The target is the DUF5655 domain-containing protein from Candidatus Lokiarchaeota archaeon.

Target sequence: MEDKYSDTIQKEIEVINRYLTQWDNLFSKEIKYYAEGWSVNLREKTIYPRYIVIFKAYNQNSFSIKSFEIHNNLIGKEHYKDLYFIDNITSLDALLGEIKNIFYGKDILSSVKNEHFKT

Starting minibinder sequence: MSIARRFFRRFMRVLRKLDDELSRQGIKLSSSESVASVVADILFSNDVKDKDDDEVVDALMEYIRREQRRQ

Predicted structure:
């Protein structure tokens, strides 16, 4: 097996990373590698940040996106909030489209959900 | 269950427990650290793959305390 697998990952990360730079003023980003896959982690630059995690398993040809909030523990307030999960994004182009919908779409969560939660 | 769904299900469960414990102990992470990143790094390493969630949270708490002592 050639090392093209690793090169393919680097190319995908480079495309995603470059596309995300337009939002560097709003989100910090970090690339992480795990035993089962890799992720691009976005953290909103506020005191109550949203987190957006783009994930791909090494042995699958699809992306997923998970979003959530974690707040400081405030008495009588929920400090965790599950926002959405988008699975089965089957191409890099589709992923960039989902990212665009997240950042520019105003009411699009339900339409994004319809493209990938059909399992 | 897809690998991604299983990954995020456990990730979110552990993250929730860790955030609760940090809040309970009054521990605040520095602005340069990401709770999500710390959880992901530890949770999906080979060292904790077979541990239950409470054991993982304890390991994460010890890691965090150690990092804060170094600062």
């Amino acid at each position: 097996m050639e090392d093209k697998y690793s090169d393919t990952i680097q190319k995908e990360i480079e495309v995603i990373n470059r596309y995300l730079t337009q939002w560097d003023n709003l989100f910090s980003k970090e690339i992480k590698y795990y035993a089962e896959g890799w992720s691009v982690n976005l953290r909103e630059k506020t005191i109550y940040p949203r987190y957006i995690v783009i994930f791909k398993a090494y042995n699958q040809n699809s992306f997923s996106i998970k979003s959530f909030e974690i707040h400081n523990n405030l008495i009588g307030k929920e400090h965790y909030k599950d926002l959405y999960f988008i699975d089965n994004i089957t191409s890099l182009d589709a992923l960039l489209g989902e990212i665009k919908n997240i950042f520019y779409g105003k009411d699009i969560l339900s339409s994004v959900k319809n493209e990938h939660f059909k399992t | 269950m897809s690998i991604a769904r299983r990954f995020f299900r456990r990730f979110m469960r552990v993250l929730r427990k860790l955030d609760d414990e940090l809040s309970r102990q009054g521990i605040k992470l520095s602005s340069s650290e990401s709770v999500a990143s710390v959880v992901a790094d530890i949770l999906f390493s080979n060292d904790v793959k077979d541990k239950d969630d409470d054991e993982v949270v304890d390991a994460l708490m010890e890691y965090i305390r150690r990092e804060q002592r170094r600062q």

Every structure and every binding outcome below is a prediction drawn from a modelled interface; nothing here was measured.

## Design 1: p.Ala4Tyr/p.Asp20Val/p.Ala36Gly

Predicted summary for p.Ala4Tyr/p.Asp20Val/p.Ala36Gly: a large setback, so the starting design remained the incumbent. In that design, Ala4 on the binder's first helix sat against target Phe55, and Ala36 on the second helix lay against target Tyr51. Asp20 had no lasting contact with the target. The model did not settle on a reliable arrangement for the variant, so its new contacts cannot be read. One possible reason is that tyrosine was too large for the space alanine had filled, but the three mutations were not separated.

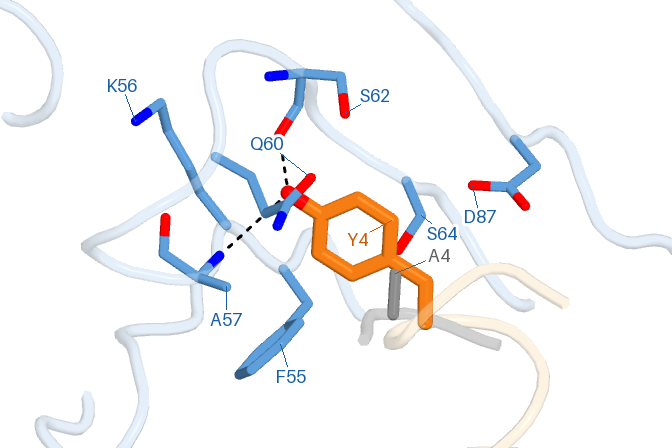
p.Ala4Tyr on the binder's first helix, with the old side chain in gray, the new one in orange and target residues including Phe55, Ala57 and Gln60 in blue. Here and below, any dashes link polar atoms that lie close in one sampled model; some don't hold up in repeat predictions, and the text doesn't count them.

## Design 2: p.Ala4Asn/p.Leu15Met/p.Asp19Arg

The predicted affinity of the p.Ala4Asn/p.Leu15Met/p.Asp19Arg variant, set against the incumbent, came out behind, and the incumbent stayed. All three positions are on the first helix. Ala4 had rested on target Phe55, Leu15 on target Ile70, and Asp19 had both touched and hydrogen-bonded target His79. No dependable pose emerged for the replacements. Arginine reverses the charge at position 19, which may have upset the pairing with His79, though the blame cannot be assigned to one mutation.

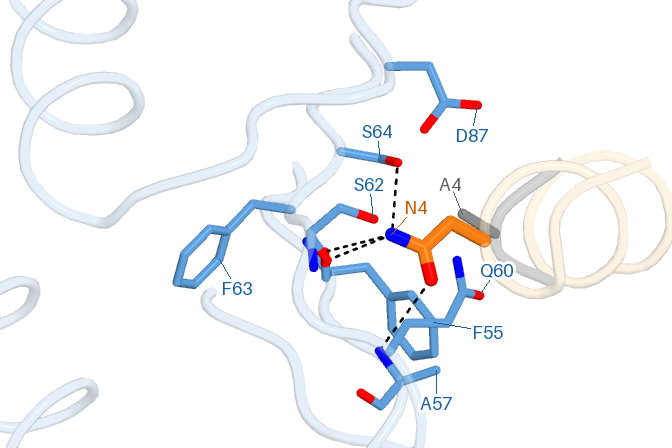
p.Ala4Asn beside target residues Phe55, Ala57, Gln60 and Ser64.

## Design 3: p.Leu15Met/p.Asn46Gly/p.Lys49Arg

Our model suggested that p.Leu15Met/p.Asn46Gly/p.Lys49Arg enhanced recognition of the target, and this design became the new incumbent. On the first helix, Met15 turned from target Ile70 to target Tyr80. In the loop after the second helix, Asn46 had only grazed target Ala35 and Gly46 lost even that, while position 49 made no lasting contact before or after. The whole pose shifted. Binder Phe7 now met target Glu36, and binder Glu33 both touched and hydrogen-bonded target Tyr51. Those added contacts may account for the gain, but it belongs to the set, not to any one mutation.

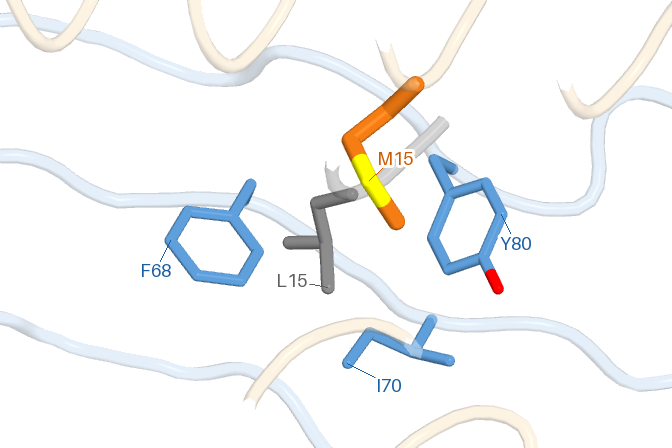
p.Leu15Met on the first helix, near target residues Phe68, Ile70 and Tyr80.

## Design 4: p.Ala4Phe/p.Arg5Val/p.Met15Ile

Following p.Ala4Phe/p.Arg5Val/p.Met15Ile, this binder was predicted to bind the target much more weakly, and the incumbent was kept. Ala4 had touched target Phe55 and Phe85. Its neighbor Arg5 had lain against Phe85 and formed a salt bridge with target Asp87, and Met15 had covered target Tyr80. The variant's pose was too uncertain to show what replaced these contacts. Valine carries no charge, so it could not have kept the salt bridge to Asp87; that is a likely part of the loss, not a proven cause.

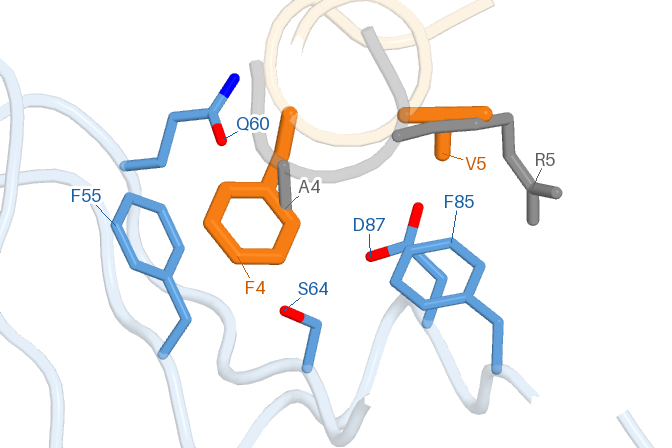
p.Ala4Phe and p.Arg5Val, with the variant laid onto the earlier pose, near target residues Phe55, Phe85 and Asp87.

## Design 5: p.Ala4Met/p.Met15Ile/p.Leu29Ile

Following p.Ala4Met/p.Met15Ile/p.Leu29Ile, predicted binding to the target was greatly reduced, and the incumbent stood. Ala4 had again been the small residue against target Phe55 and Phe85, and Met15 the long one against target Tyr80. Leu29, in the loop between the helices, had no lasting target contact. The model gave no trustworthy placement for the new side chains. Methionine is oily, as this patch is, but much larger than alanine, so size may be the difficulty at position 4.

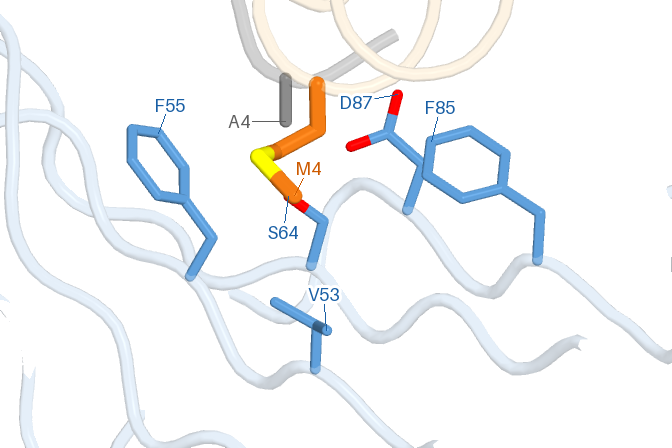
p.Ala4Met near target residues Val53, Phe55, Phe85 and Asp87.

## Design 6: p.Met15Gln/p.Ser23Arg/p.Ser32Gly

Predicted binding of this binder to the target, given p.Met15Gln/p.Ser23Arg/p.Ser32Gly, dropped, and the incumbent was retained. Gln15 still lay against target Tyr80, and position 23, near the end of the first helix, made only slight contact with target Lys77 before and after. At the start of the second helix, Ser32 had hydrogen-bonded target Asn72; Gly32 did so through its backbone. Binder Arg49 even gained a salt bridge with target Glu36. These contacts do not explain the loss, although a polar glutamine may suit the face of Tyr80 less well than methionine.

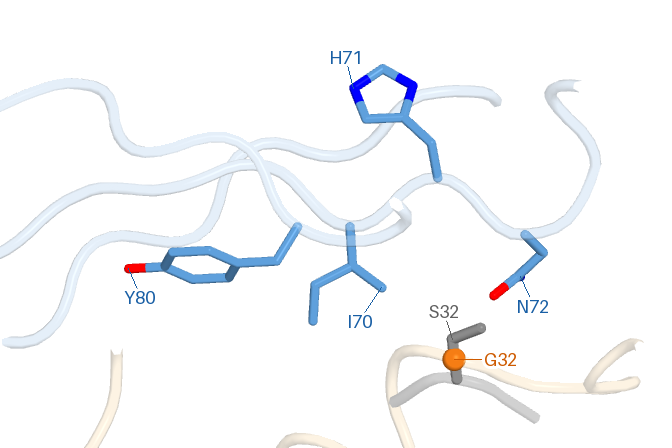
p.Ser32Gly at the start of the second helix, near target residues Ile70, His71, Asn72 and Tyr80.

## Design 7: p.Arg5Tyr/p.Ile27Trp/p.Phe44Ile

Predicted summary for p.Arg5Tyr/p.Ile27Trp/p.Phe44Ile: a large setback, with the incumbent unchanged. Arg5 had paired with target Asp87 and rested on target Phe85. Phe44, near the end of the second helix, had lain against target Tyr34, while Ile27 sat in a loop without lasting target contact. The variant had no pose firm enough to interpret. Isoleucine lacks the aromatic ring that phenylalanine set against Tyr34, which may have mattered, but three mutations arrived together.

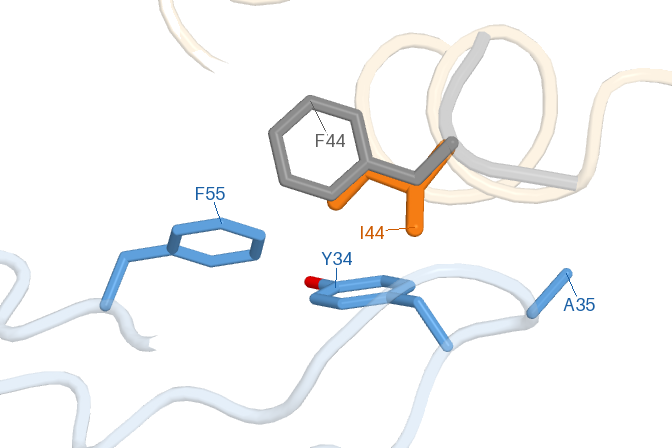
p.Phe44Ile, laid onto the earlier pose, near target residues Tyr34, Ala35 and Phe55.

## Design 8: p.Met15Leu/p.Glu33Arg/p.Ser45Asp

The predicted affinity of the p.Met15Leu/p.Glu33Arg/p.Ser45Asp variant, set against the incumbent, came out far behind, so the incumbent held. There were local gains: Leu15 reached target Ile70 and Tyr80, and Asp45 formed a salt bridge with target Lys32. On the second helix, however, Glu33 had bridged target Arg43 and hydrogen-bonded Tyr51, and Arg33 kept no lasting contact. The pose moved, and binder Phe7, Met12 and Asp19 lost contacts with target Glu36, Asp82 and His79. Placing a positive charge opposite Arg43 probably contributed.

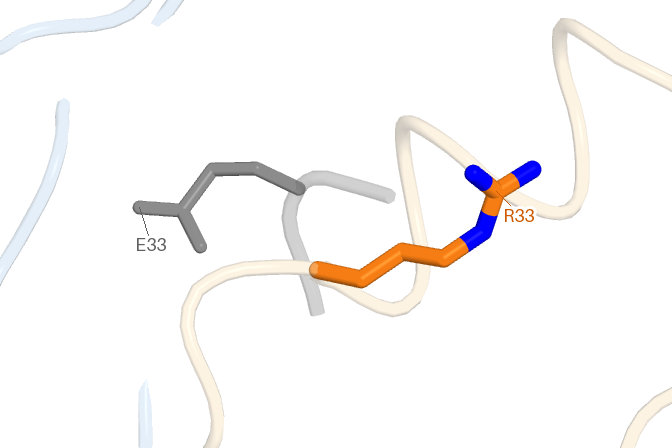
p.Glu33Arg on the second helix, with the old binder laid onto the new pose and no target residue close enough to be drawn.

## Design 9: p.Phe8Gln/p.Gly26Trp/p.Phe44Tyr

Our model suggested that p.Phe8Gln/p.Gly26Trp/p.Phe44Tyr strongly hindered recognition of the target, and the incumbent was not replaced. Phe8, on the first helix, had reached four target residues: Val53, Phe55, Lys66 and Phe85. Phe44 had met target Tyr34, and Gly26, in the loop, had no lasting contact. The replacements could not be placed with confidence. Glutamine is polar and has no ring, so it probably fits poorly among these largely oily neighbors, though the other two mutations may share the blame.

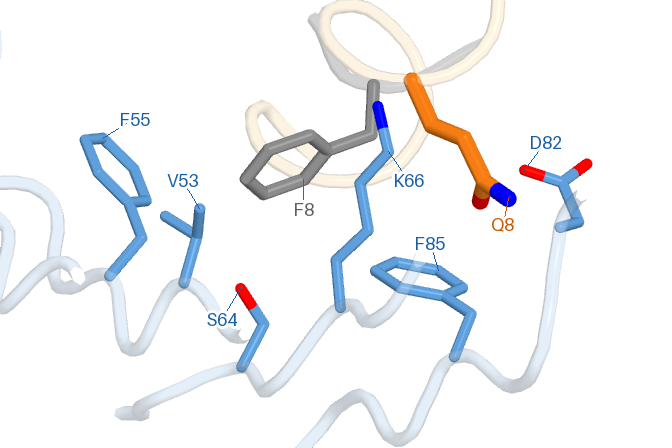
p.Phe8Gln near target residues Val53, Phe55, Lys66 and Phe85.

## Design 10: p.Ile3Ser/p.Ser37Lys/p.Phe44Trp

Following p.Ile3Ser/p.Ser37Lys/p.Phe44Trp, this binder was predicted to bind the target much more weakly, and the incumbent stayed in place. Ile3, at the start of the first helix, had touched target Ala57 and Gln60. Ser37, on the second helix, had lightly brushed target Lys32, and Phe44 had rested on target Tyr34. No reliable pose was found for the variant. Lysine at position 37 would set one positive charge near another, a plausible source of repulsion that was not tested alone.

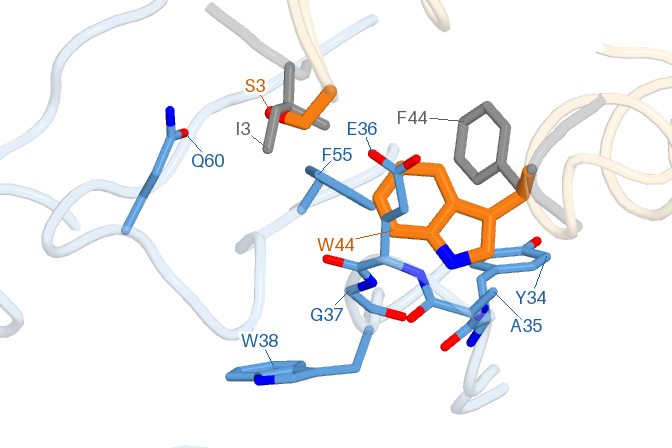
p.Ile3Ser and p.Phe44Trp, laid onto the earlier pose, near target residues Tyr34, Glu36, Phe55 and Gln60.

## Design 11: p.Ile3Val/p.Glu33Gly/p.Ala36Asn

Following p.Ile3Val/p.Glu33Gly/p.Ala36Asn, predicted binding to the target was reduced, and the incumbent remained. Val3 touched more of the target than Ile3 had, adding Glu36 and Phe55 to Ala57 and Gln60. Asn36 gained a hydrogen bond to target Tyr51 and a firmer contact with Ile70, and binder Arg49 bridged target Glu36. Against this, Phe7 left Glu36, and Gly33 only grazed Arg43 and Tyr51, which Glu33 had held. Glycine has no side chain to replace that charged contact, which may have outweighed the gains.

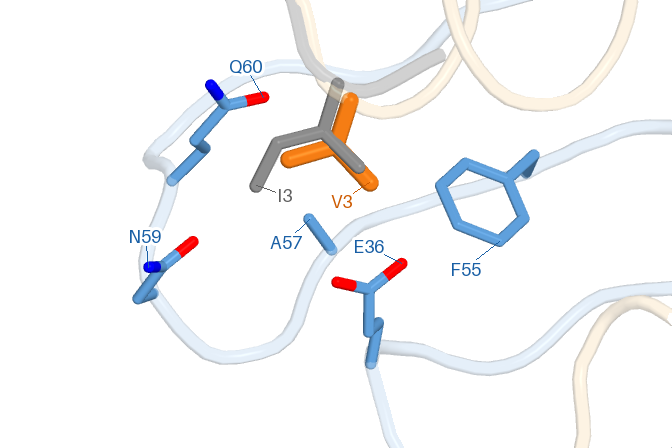
p.Ile3Val near target residues Glu36, Phe55, Ala57 and Gln60.

## Design 12: p.Phe8Tyr/p.Asp19Tyr/p.Ala36Gln

Predicted binding of this binder to the target, given p.Phe8Tyr/p.Asp19Tyr/p.Ala36Gln, dropped sharply, and the incumbent was kept. Phe8 had filled the space among target Val53, Phe55, Lys66 and Phe85. The side chain of Asp19 had hydrogen-bonded both the backbone and the side chain of target His79, and Ala36 had lightly touched target Ile70. The variant's pose was unreliable. Tyrosine keeps the ring at position 8 but adds a polar hydroxyl, which may be unwelcome there.

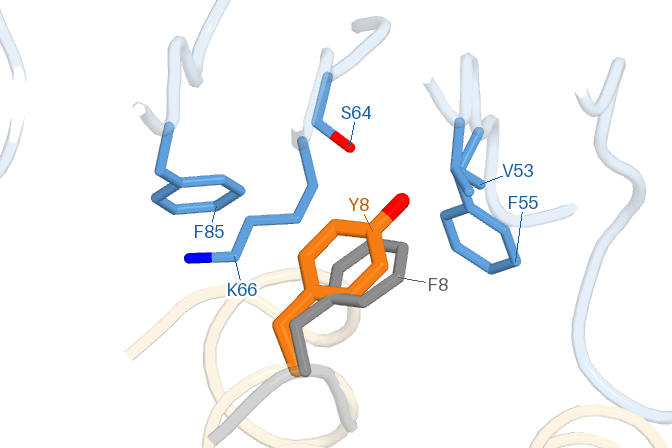
p.Phe8Tyr near target residues Val53, Phe55, Lys66 and Phe85.

## Design 13: p.Ile3Leu/p.Val35Ile/p.Ala40Gln

Predicted summary for p.Ile3Leu/p.Val35Ile/p.Ala40Gln: an improvement, and a new incumbent. Leu3 exchanged target Ala57 and Gln60 for target Glu36. Position 35, on the second helix, made no lasting target contact either way. On the same helix, Ala40 had only skimmed target Tyr34, whereas Gln40 hydrogen-bonded Tyr34 and Asn41. Nearby, binder Ser37 gained a hydrogen bond to target Lys32 and Asp41 one to Tyr34, while Phe7 lost Glu36. Glutamine's polar side chain can form hydrogen bonds that alanine's cannot, a likely but not isolated source of the gain.

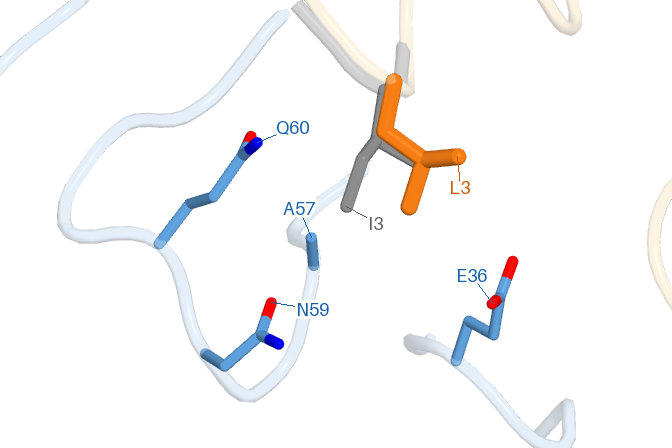
p.Ile3Leu near target residues Glu36, Ala57, Asn59 and Gln60.

## Design 14: p.Glu33Leu/p.Asp41Ser/p.Phe44Ile

The predicted affinity of the p.Glu33Leu/p.Asp41Ser/p.Phe44Ile variant, set against the incumbent, came out far behind, and the incumbent did not change. All three mutations fell on the second helix. Glu33 had bridged target Arg43, Asp41 had bridged target Lys32 and hydrogen-bonded Tyr34, and Phe44 had covered Tyr34 and Phe55. No firm pose replaced them. Leucine and serine are uncharged, so both salt bridges were necessarily given up, which probably weighed heavily.

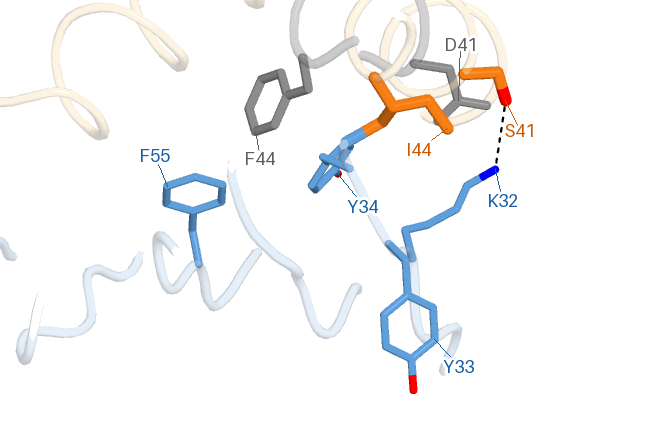
p.Phe44Ile and p.Asp41Ser near target residues Lys32, Tyr34 and Phe55.

## Design 15: p.Arg16Phe/p.Asp19Lys/p.Asp41Val

Our model suggested that p.Arg16Phe/p.Asp19Lys/p.Asp41Val strongly hindered recognition of the target, leaving the incumbent as it was. On the first helix, Arg16 had made slight contact with target Tyr80, and Asp19 had sat uneasily near target Glu78, negative beside negative. Lysine might have been expected to ease that repulsion, yet the set gave no dependable pose. Valine at position 41 could not keep the salt bridge to target Lys32, which may be the larger part of the loss.

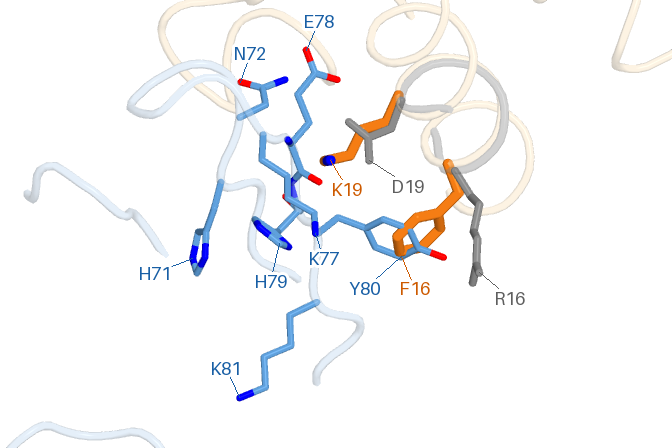
p.Asp19Lys and p.Arg16Phe, laid onto the earlier pose, near target residues Glu78, His79 and Tyr80.

## Design 16: p.Arg5Ala/p.Phe7Leu/p.Ser34Thr

Following p.Arg5Ala/p.Phe7Leu/p.Ser34Thr, this binder was predicted to bind the target more strongly, and it became the incumbent. On the first helix, Ala5 still touched target Phe85 as Arg5 had, and Leu7 still touched target Phe55 as Phe7 had. Thr34, on the second helix, had no lasting target contact, like the serine before it. With the listed neighbors unchanged, the contacts do not explain the gain.

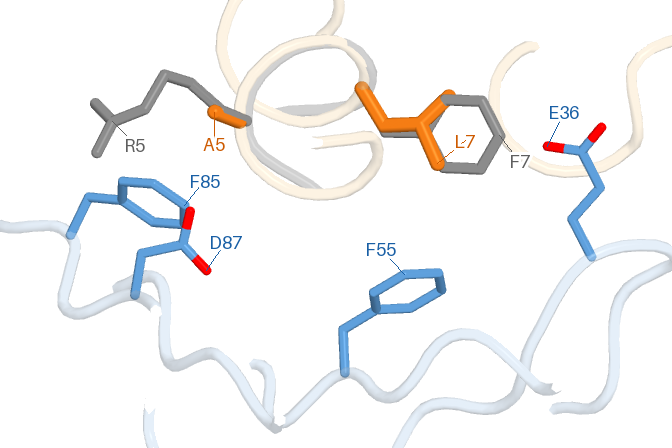
p.Arg5Ala and p.Phe7Leu near target residues Glu36, Phe55, Phe85 and Asp87.

## The best design

The last incumbent was the best overall, and it was predicted to be far better than the starting design.

Final sequence: MSLAARLFRRFMRVMRKLDDELSRQGIKLSSSETIASVVQDILFSGDVRDKDDDEVVDALMEYIRREQRRQ

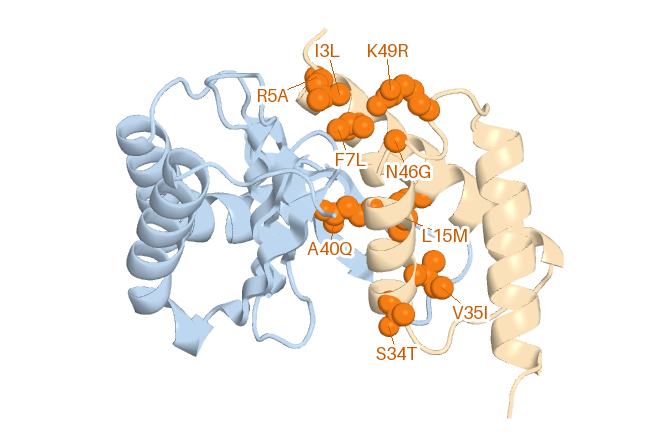
The whole final complex, with the target in pale blue, the binder in pale orange and the side chains that differ from the start as orange spheres.

## What this target wants from a binder

The predictions favor a first helix with an oily face. Phe8 belongs among target Val53, Phe55, Lys66 and Phe85; both glutamine and tyrosine there came in sets that fell far behind. Phe11 and Met12, never mutated, cover target Phe68 and its neighbors. Position 4 is best left as alanine, since tyrosine, asparagine, phenylalanine and methionine all appeared in losing sets. Methionine suits position 15 in the best design, though its own effect was never isolated. Leucine at position 3 and alanine at position 5 were carried forward, also only as parts of sets.

The second helix needs acids facing the target's positive charges: Glu33 for Arg43 and Asp41 for Lys32. Every replacement of either came in a losing set. Gln40 adds hydrogen bonds to target Tyr34, Ser39 and Asn41, and Phe44 should keep its plain ring against Tyr34 and Phe55, as isoleucine, tyrosine and tryptophan all accompanied large losses. Asp19, beside target His79, also looks worth keeping.

What to avoid, on these predictions, is a positive charge at position 33, polar groups at position 8, and any trade of the acids at 33 and 41 for neutral residues. Because mutations always came in threes, each of these lessons is a lean, not a proof.